# Nanobody substitutions against a YARHG domain-containing protein

The target is a YARHG domain-containing protein from Hyphomicrobiales.

Target sequence: MRSRNVLMLMGFLGAAGASLAMSAPAYAGVCSDLWVQRNAIYKANGYCFKTSKAINYFGNAGCLYDNAATMPMSGADKSRVLAIKKRERQLGCL

Starting nanobody, numbered sequentially like the target: DVQLQESGGGLVQAGGSLRLSCAASGSLSDFIAVGWWRQAPGKEREFVARITIFGSTLLADSVKGRFTISIDSAENTLALQMNRLKPEDTAVYYCFALDKDLYWGQGTQVTVSS

Modelled complex:
């Protein structure tokens, strides 16, 4: 499988998300890092995680807020979360 | 096992200042967040301030503009500078450190007389 095929020919077939979903696999390590960075901000602000993955990784000790949208966060933390989410979208992690 | 020890509490007149310190047995840079809670007599523990591993700070509205939180990396200590103290700031102040688990210090008494 040539990398060129995964990306470009696909003007035709590449539009499908599978395009090879290809963008997602290529970024697996980066996506994991971004996921950790984003959720570390939530953890630091008292978020109560819902998924087993996040609970296993971060724990819920001392958590206070069930809703990330209403959780008190500094302006800097809000901006950082938004920037990380933007990168995740650009890389196909989400 | 993480041990936290507060110091710097005491009696001060209203309008005065105090600086609390928290020493940790492990590196403070290893925690996702470190900060302070306080408990006044007969009340539940309330949030005061925290600083994240990313350097962002959050202060409770009741202390904003009067209190400052900082880390001295060279001394491995967390500090809370408390200015323009009010009688309602009277409480036991607890240092905390958070990673997967939540660790608390033993507390230091702050008493603000009118």
């Amino acid at each position: 499988m040539r990398s060129r095929n995964v990306l470009m020919l696909m003007g035709f077939l590449g539009a499908a998300g599978a395009s090879l979903a290809m963008s997602a696999p290529a970024y697996a390590g980066v996506c994991s890092d971004l996921w950790v960075q984003r959720n570390a901000i939530y953890k630091a602000n008292g978020y109560c995680f819902k998924t087993s993955k996040a609970i296993n990784y971060f724990g819920n000790a001392g958590c206070l807020y069930d809703n990330a949208a209403t959780m008190p966060m500094s302006g800097a933390d809000k901006s950082r979360v938004l920037a990380i989410k933007k990168r995740e979208r650009q890389l196909g992690c989400l | 096992d993480v041990q936290l020890q507060e110091s710097g509490g005491g009696l001060v007149q209203a309008g005065g200042s105090l600086r609390l310190s928290c020493a940790a047995s492990g590196s403070l840079s290893d925690f996702i967040a470190v900060g302070w809670w306080r408990q006044a007599p007969g009340k539940e523990r309330e949030f005061v301030a925290r600083i994240t591993i990313f350097g962002s700070t959050l202060l409770a509205d009741s202390v904003k503009g009067r209190f400052t939180i900082s880390i001295d990396s060279a001394e491995n200590t967390l500090a809370l500078q408390m200015n323009r103290l009010k009688p309602e700031d009277t409480a036991v102040y607890y240092c905390f450190a958070l990673d997967k688990d939540l660790y608390w210090g033993q507390g230091t008494q702050v008493t603000v007389s009118s």

All structures and binding changes here are computer predictions, not laboratory measurements.

## The binder's CDR loops

Q: Which is predicted to bind more tightly, the F54L/S56N mutant or the starting design?

A: The starting design, which remains the incumbent, or best so far. Neither has a reliable modelled placement on the target, so contacts cannot explain these CDR2 substitutions.

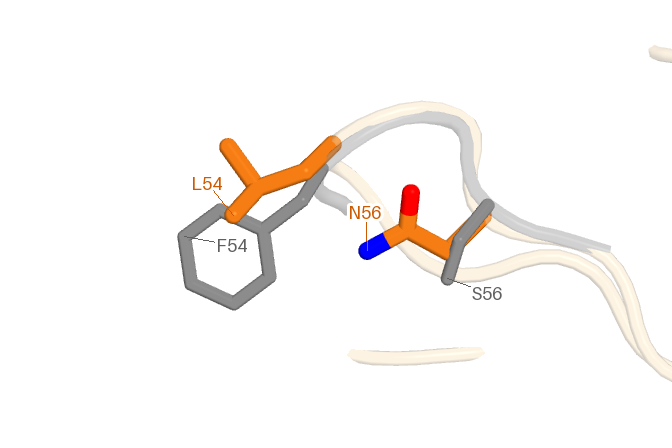
F54L and S56N, with old side chains gray and new ones orange; target residues, otherwise blue, are too distant to appear. Here and below, any dashes link polar atoms that lie close in one sampled model; only those that persist from model to model count as bonds in the text.

Q: How is the D99N/L102K mutant expected to bind, compared with the incumbent?

A: More weakly. CDR3 loses an acid and gains a base, but the binder's placement stays uncertain.

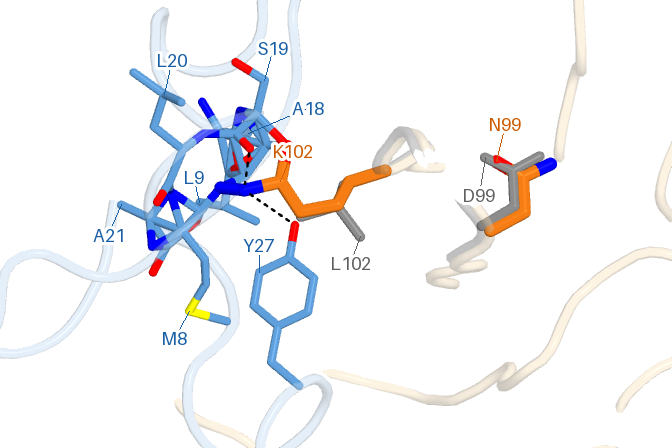
D99N and L102K with target M8, L9, A18–A21 and Y27.

Q: Is A33T/F54Y predicted to be a stronger or a weaker binder?

A: A weaker one. Adding hydroxyl groups to CDR1 and CDR2 leaves no dependable contacts to interpret.

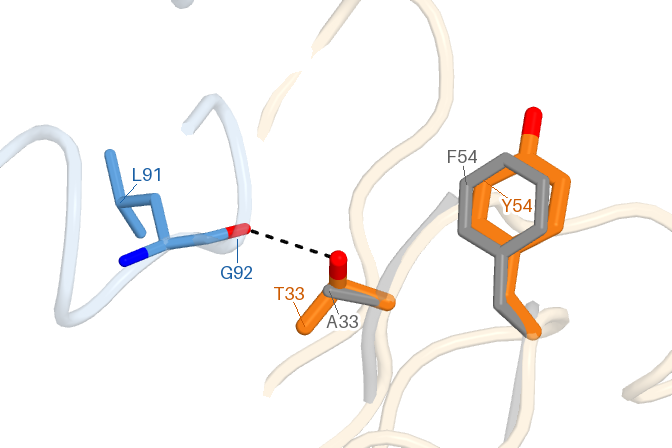
A33T and F54Y with target L91 and G92.

Q: How would F54W/K100R change the modelled interaction?

A: It would strengthen it, and this mutant becomes the incumbent. A definite pose emerges. Binder W54 lies against target A40, I41, A44 and R80 and hydrogen-bonds to D77, as phenylalanine's side chain cannot. Binder R100 touches target F58 and G59, bonds to the N56 backbone, and uses its own backbone to bond with K43. Either substitution could be responsible.

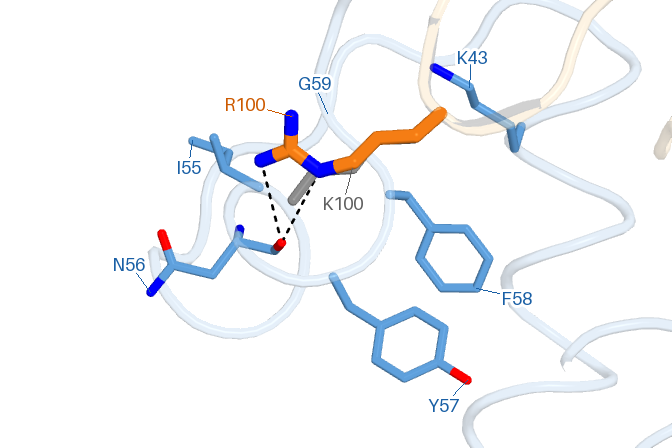
K100R with target K43 and I55–G59.

Q: What effect does F31V/D99N have on predicted affinity?

A: Affinity decreases, and the pose becomes uncertain. Binder F31 has no lasting target contact and D99 only grazes target K43 and F58, so the contacts offer little explanation.

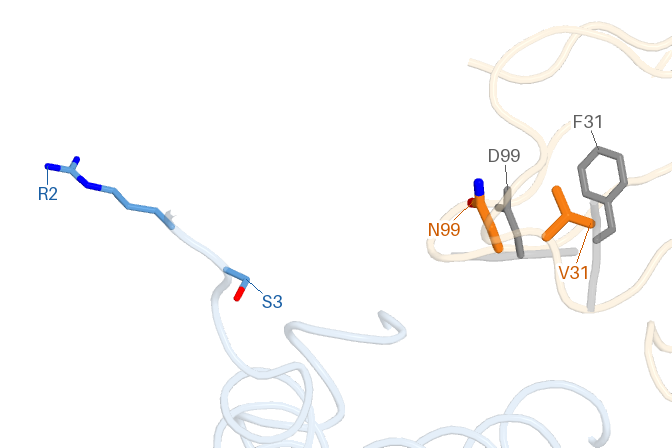
F31V and D99N with target R2 and S3.

Q: What is S29E/R100M expected to do to binding?

A: Greatly diminish it, leaving no clear pose. Binder S29 makes no persistent contact, whereas R100 bonds to the target's N56 backbone. Methionine's side chain cannot donate hydrogen bonds, a plausible cause, though the new glutamate may contribute.

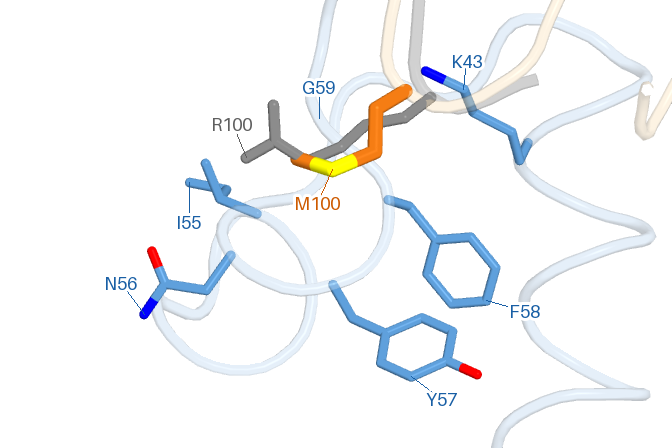
R100M with target K43 and I55–G59.

## CDR2 and the target around D77 and R80

Q: Which is predicted to bind more tightly, I53L/S56D or the incumbent?

A: The mutant, by a wide margin, so it takes over. Binder L53 reaches target S3 and V6 as well as L7, which isoleucine already touches. Binder S56 hydrogen-bonds to target S74 and D77; D56 keeps the S74 bond and forms a salt bridge with R80, which may outweigh its closeness to the like-charged D77. Binder D99 also gains a backbone bond to target K43.

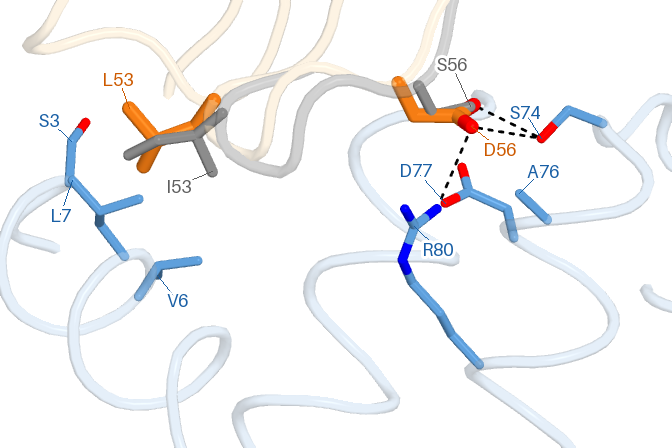
I53L and S56D with target S3, V6, L7, S74, D77 and R80.

Q: How is W54F/D56S expected to bind, compared with the incumbent?

A: Much more weakly. Binder F54 keeps target A40, I41 and R80 but loses tryptophan's contacts with V6, M10 and A44 and its bond to D77. Binder S56 bonds to target D77 but gives up the R80 salt bridge. Both losses probably matter.

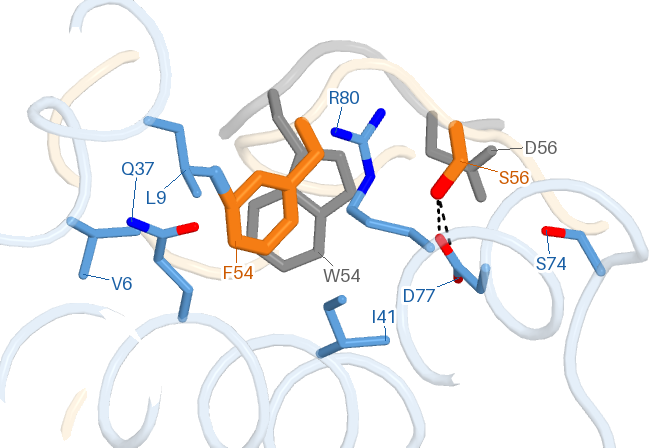
W54F and D56S with target V6, Q37, I41, S74, D77 and R80.

## The binder's loops and target residues 40–58

Q: Is I32L/T52M/D99N/D101R predicted to be a stronger or a weaker binder?

A: A stronger one, and all four substitutions carry forward. Binder T52 only brushes target A44 and D77, while the longer, nonpolar M52 covers A40, I41 and A44. Binder D101 hardly reaches the target, while R101 rests on F58 and bonds to the Y57 and F58 backbone. Binder L32 keeps A40 but loses target K43 and A44, and N99 drops the K43 bond.

The pose shifts: binder D30 and F31 release target S3, while framework W37 meets target G62 and framework F47 meets N45 and Y65. No single substitution can claim the gain.

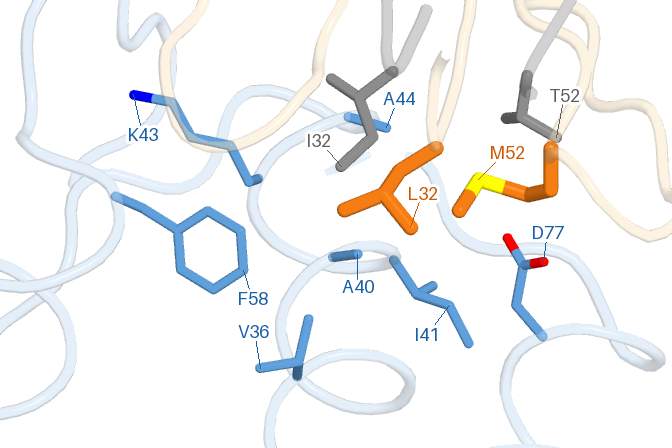
I32L and T52M with target V36, A40, I41, K43, A44 and F58.

Q: How would R100K/R101N change the modelled interaction?

A: It would weaken it sharply. The two arginines bond to the target backbone from N56 to F58. Binder K100 merely touches Y57, N101 makes no stable contact, and framework F47 loses target N45 and Y65. Arginine's reach and multiple hydrogen-bond donors seem to suit this stretch.

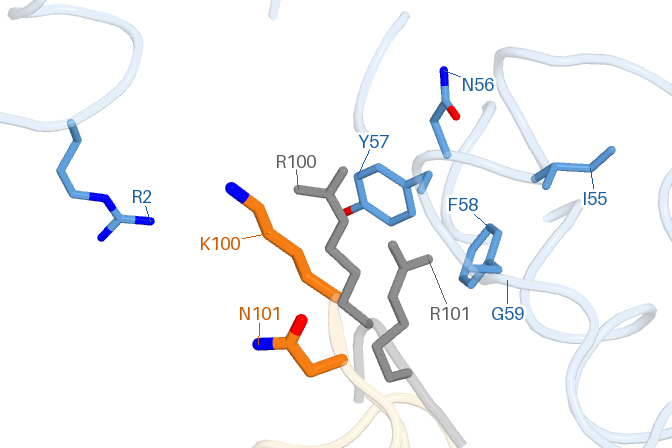
R100K and R101N with target R2 and I55–G59.

Q: What effect does R50P/R101K have on predicted affinity?

A: Affinity drops steeply, and no reliable pose remains. Binder R50, in CDR2, lies on target A44, hydrogen-bonds to N45 and forms a salt bridge with D77. Proline can make neither polar interaction and may distort the strand. K101 preserves charge but perhaps not the backbone bonds.

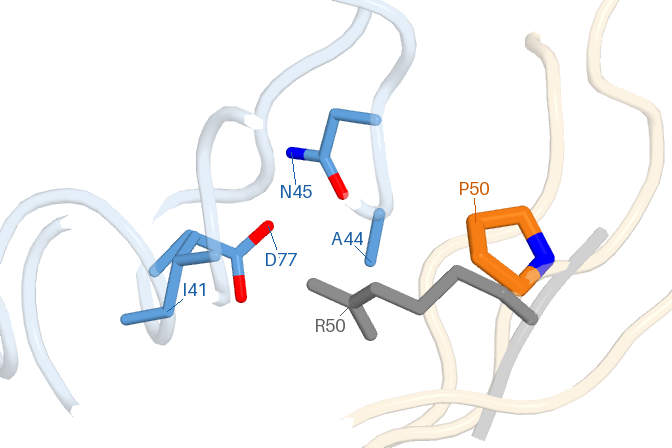
R50P with target I41, A44, N45 and D77.

Q: What is R50Y/L102F expected to do to binding?

A: Diminish it severely, with the placement now uncertain. Tyrosine cannot replace the salt bridge to target D77, and phenylalanine may fit poorly where binder L102 meets target K43.

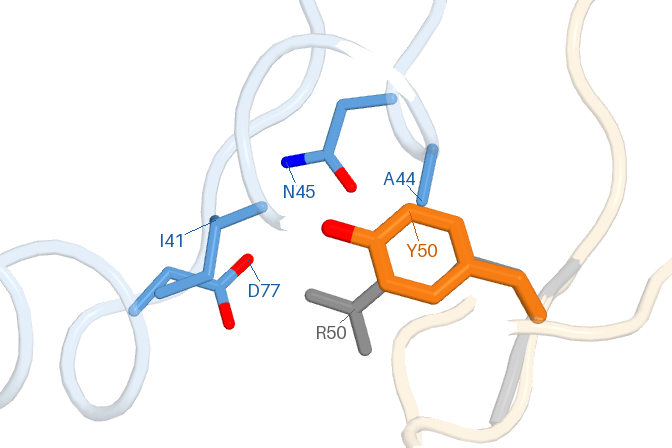
R50Y with target I41, A44, N45 and D77.

Q: Which is predicted to bind more tightly, R50I/W54F or the incumbent?

A: The incumbent, by far; the mutant has no settled pose. Both substitutions are hydrophobic, but I50 cannot bond to target N45 or D77, and F54 offers a smaller ring where W54 now covers target Q37, I41 and R80.

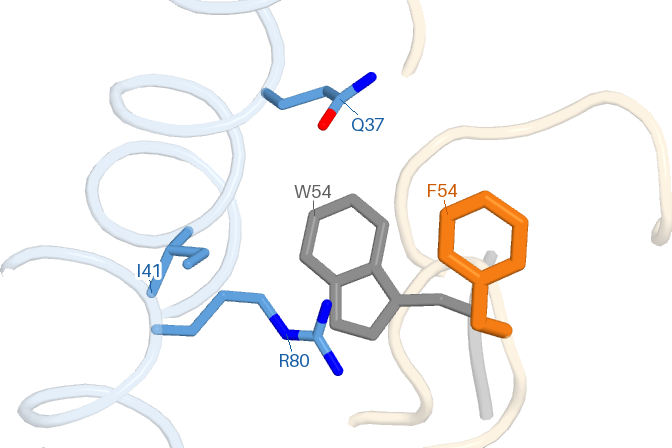
W54F with target Q37, I41 and R80.

Q: How is W54E/R100F expected to bind, compared with the incumbent?

A: Far more weakly, without a dependable pose. Glutamate might pair with target R80, but sacrifices the ring against I41. Phenylalanine cannot reproduce binder R100's bonds to the target backbone at N56 and Y57.

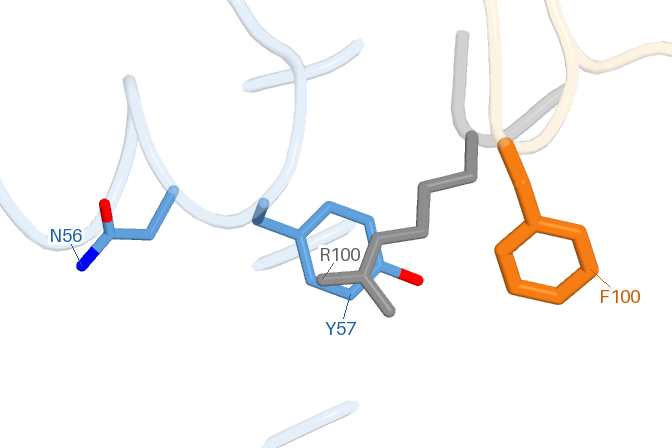
R100F with target N56 and Y57.

## The binder's loops and the target's 59–74 loop region

Q: Is L58S/L102R predicted to be a stronger or a weaker binder?

A: A much weaker one. Binder S58 trades leucine's packing on target P72, M73 and S74 for a bond to D77. Binder R102, replacing a leucine against target K43, bonds to the K43 and A44 backbone. The pose shifts, costing framework contacts with target G62, N45 and Y65, and the new bonds apparently do not compensate.

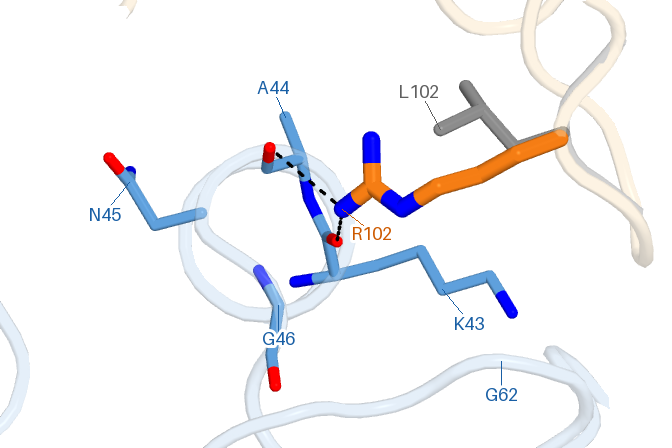
L102R with target K43–G46 and G62.

Q: How would L32R/R50H/R101D/L102Y change the modelled interaction?

A: It would weaken it greatly and leave the pose unresolved. Binder R32 brings charge to the nonpolar target A40, H50 probably cannot bridge to D77, D101 reverses the charge beside the Y57–F58 backbone, and Y102 adds bulk near K43. Their effects cannot be separated.

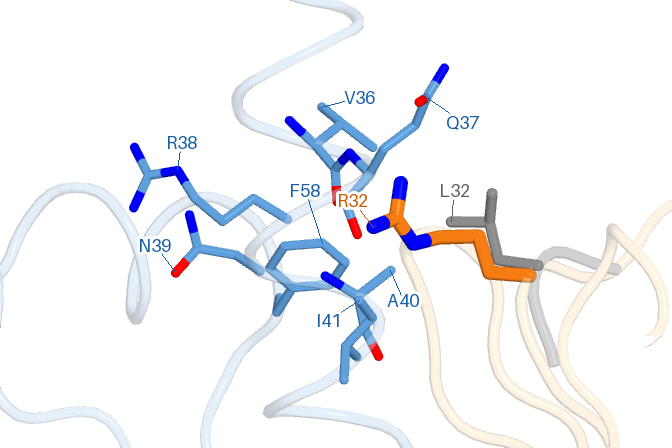
L32R with target V36–I41 and F58.

Q: What effect does L58Y/R101F have on predicted affinity?

A: Affinity falls substantially. Binder Y58 leaves target P72 and M73 to touch S74 and A76 and bond with D77. Binder F101 holds no consistent contact, forfeiting arginine's backbone bonds. Framework contacts with target G62, N45 and Y65 disappear too, suggesting that the binder sits less well.

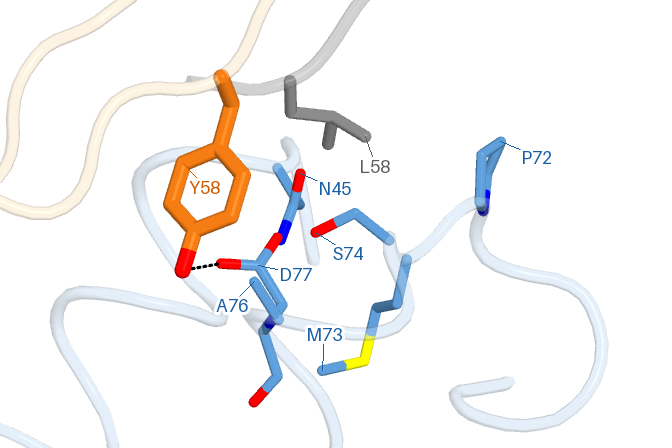
L58Y with target N45, P72–S74, A76 and D77.

## What the target asks of a binder

The best design is the I32L/T52M/D99N/D101R mutant, which also inherits F54W, K100R, I53L and S56D. It has a confidently modelled interface and is predicted to bind far better than the start.

Final sequence: DVQLQESGGGLVQAGGSLRLSCAASGSLSDFLAVGWWRQAPGKEREFVARIMLWGDTLLADSVKGRFTISIDSAENTLALQMNRLKPEDTAVYYCFALNRRLYWGQGTQVTVSS

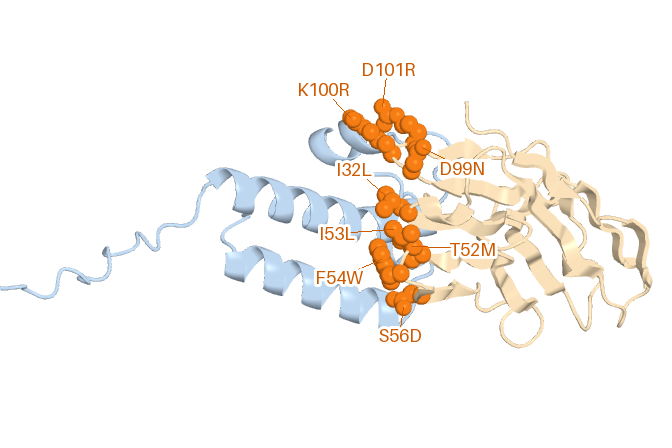
The final complex, with the target pale blue, the binder pale orange and substituted side chains as orange spheres.

Substitutions always come in groups here, so preferences at single positions are inferences. The predictions favor nonpolar binder side chains over the target's helical A40, I41 and A44 patch: L32, M52, F96 and L98, with a large W54 ring spanning Q37, I41 and R80. They favor complementary charges nearby, with binder R50 facing target D77 and binder D56 facing R80.

In CDR3, they favor arginines at 100 and 101 to bond with the target's N56–F58 backbone, and leucine at 102 against K43. Binder L58 covers target P72–S74, while framework aromatics W37, F47 and W104 rest on the loop around A61–Y65.

The predictions argue against replacing the binder's arginines at 50, 100 and 101, even with lysine at the latter two, and against shrinking W54. They also disfavor gaining a hydrogen bond at the expense of L58's packing and the framework contacts.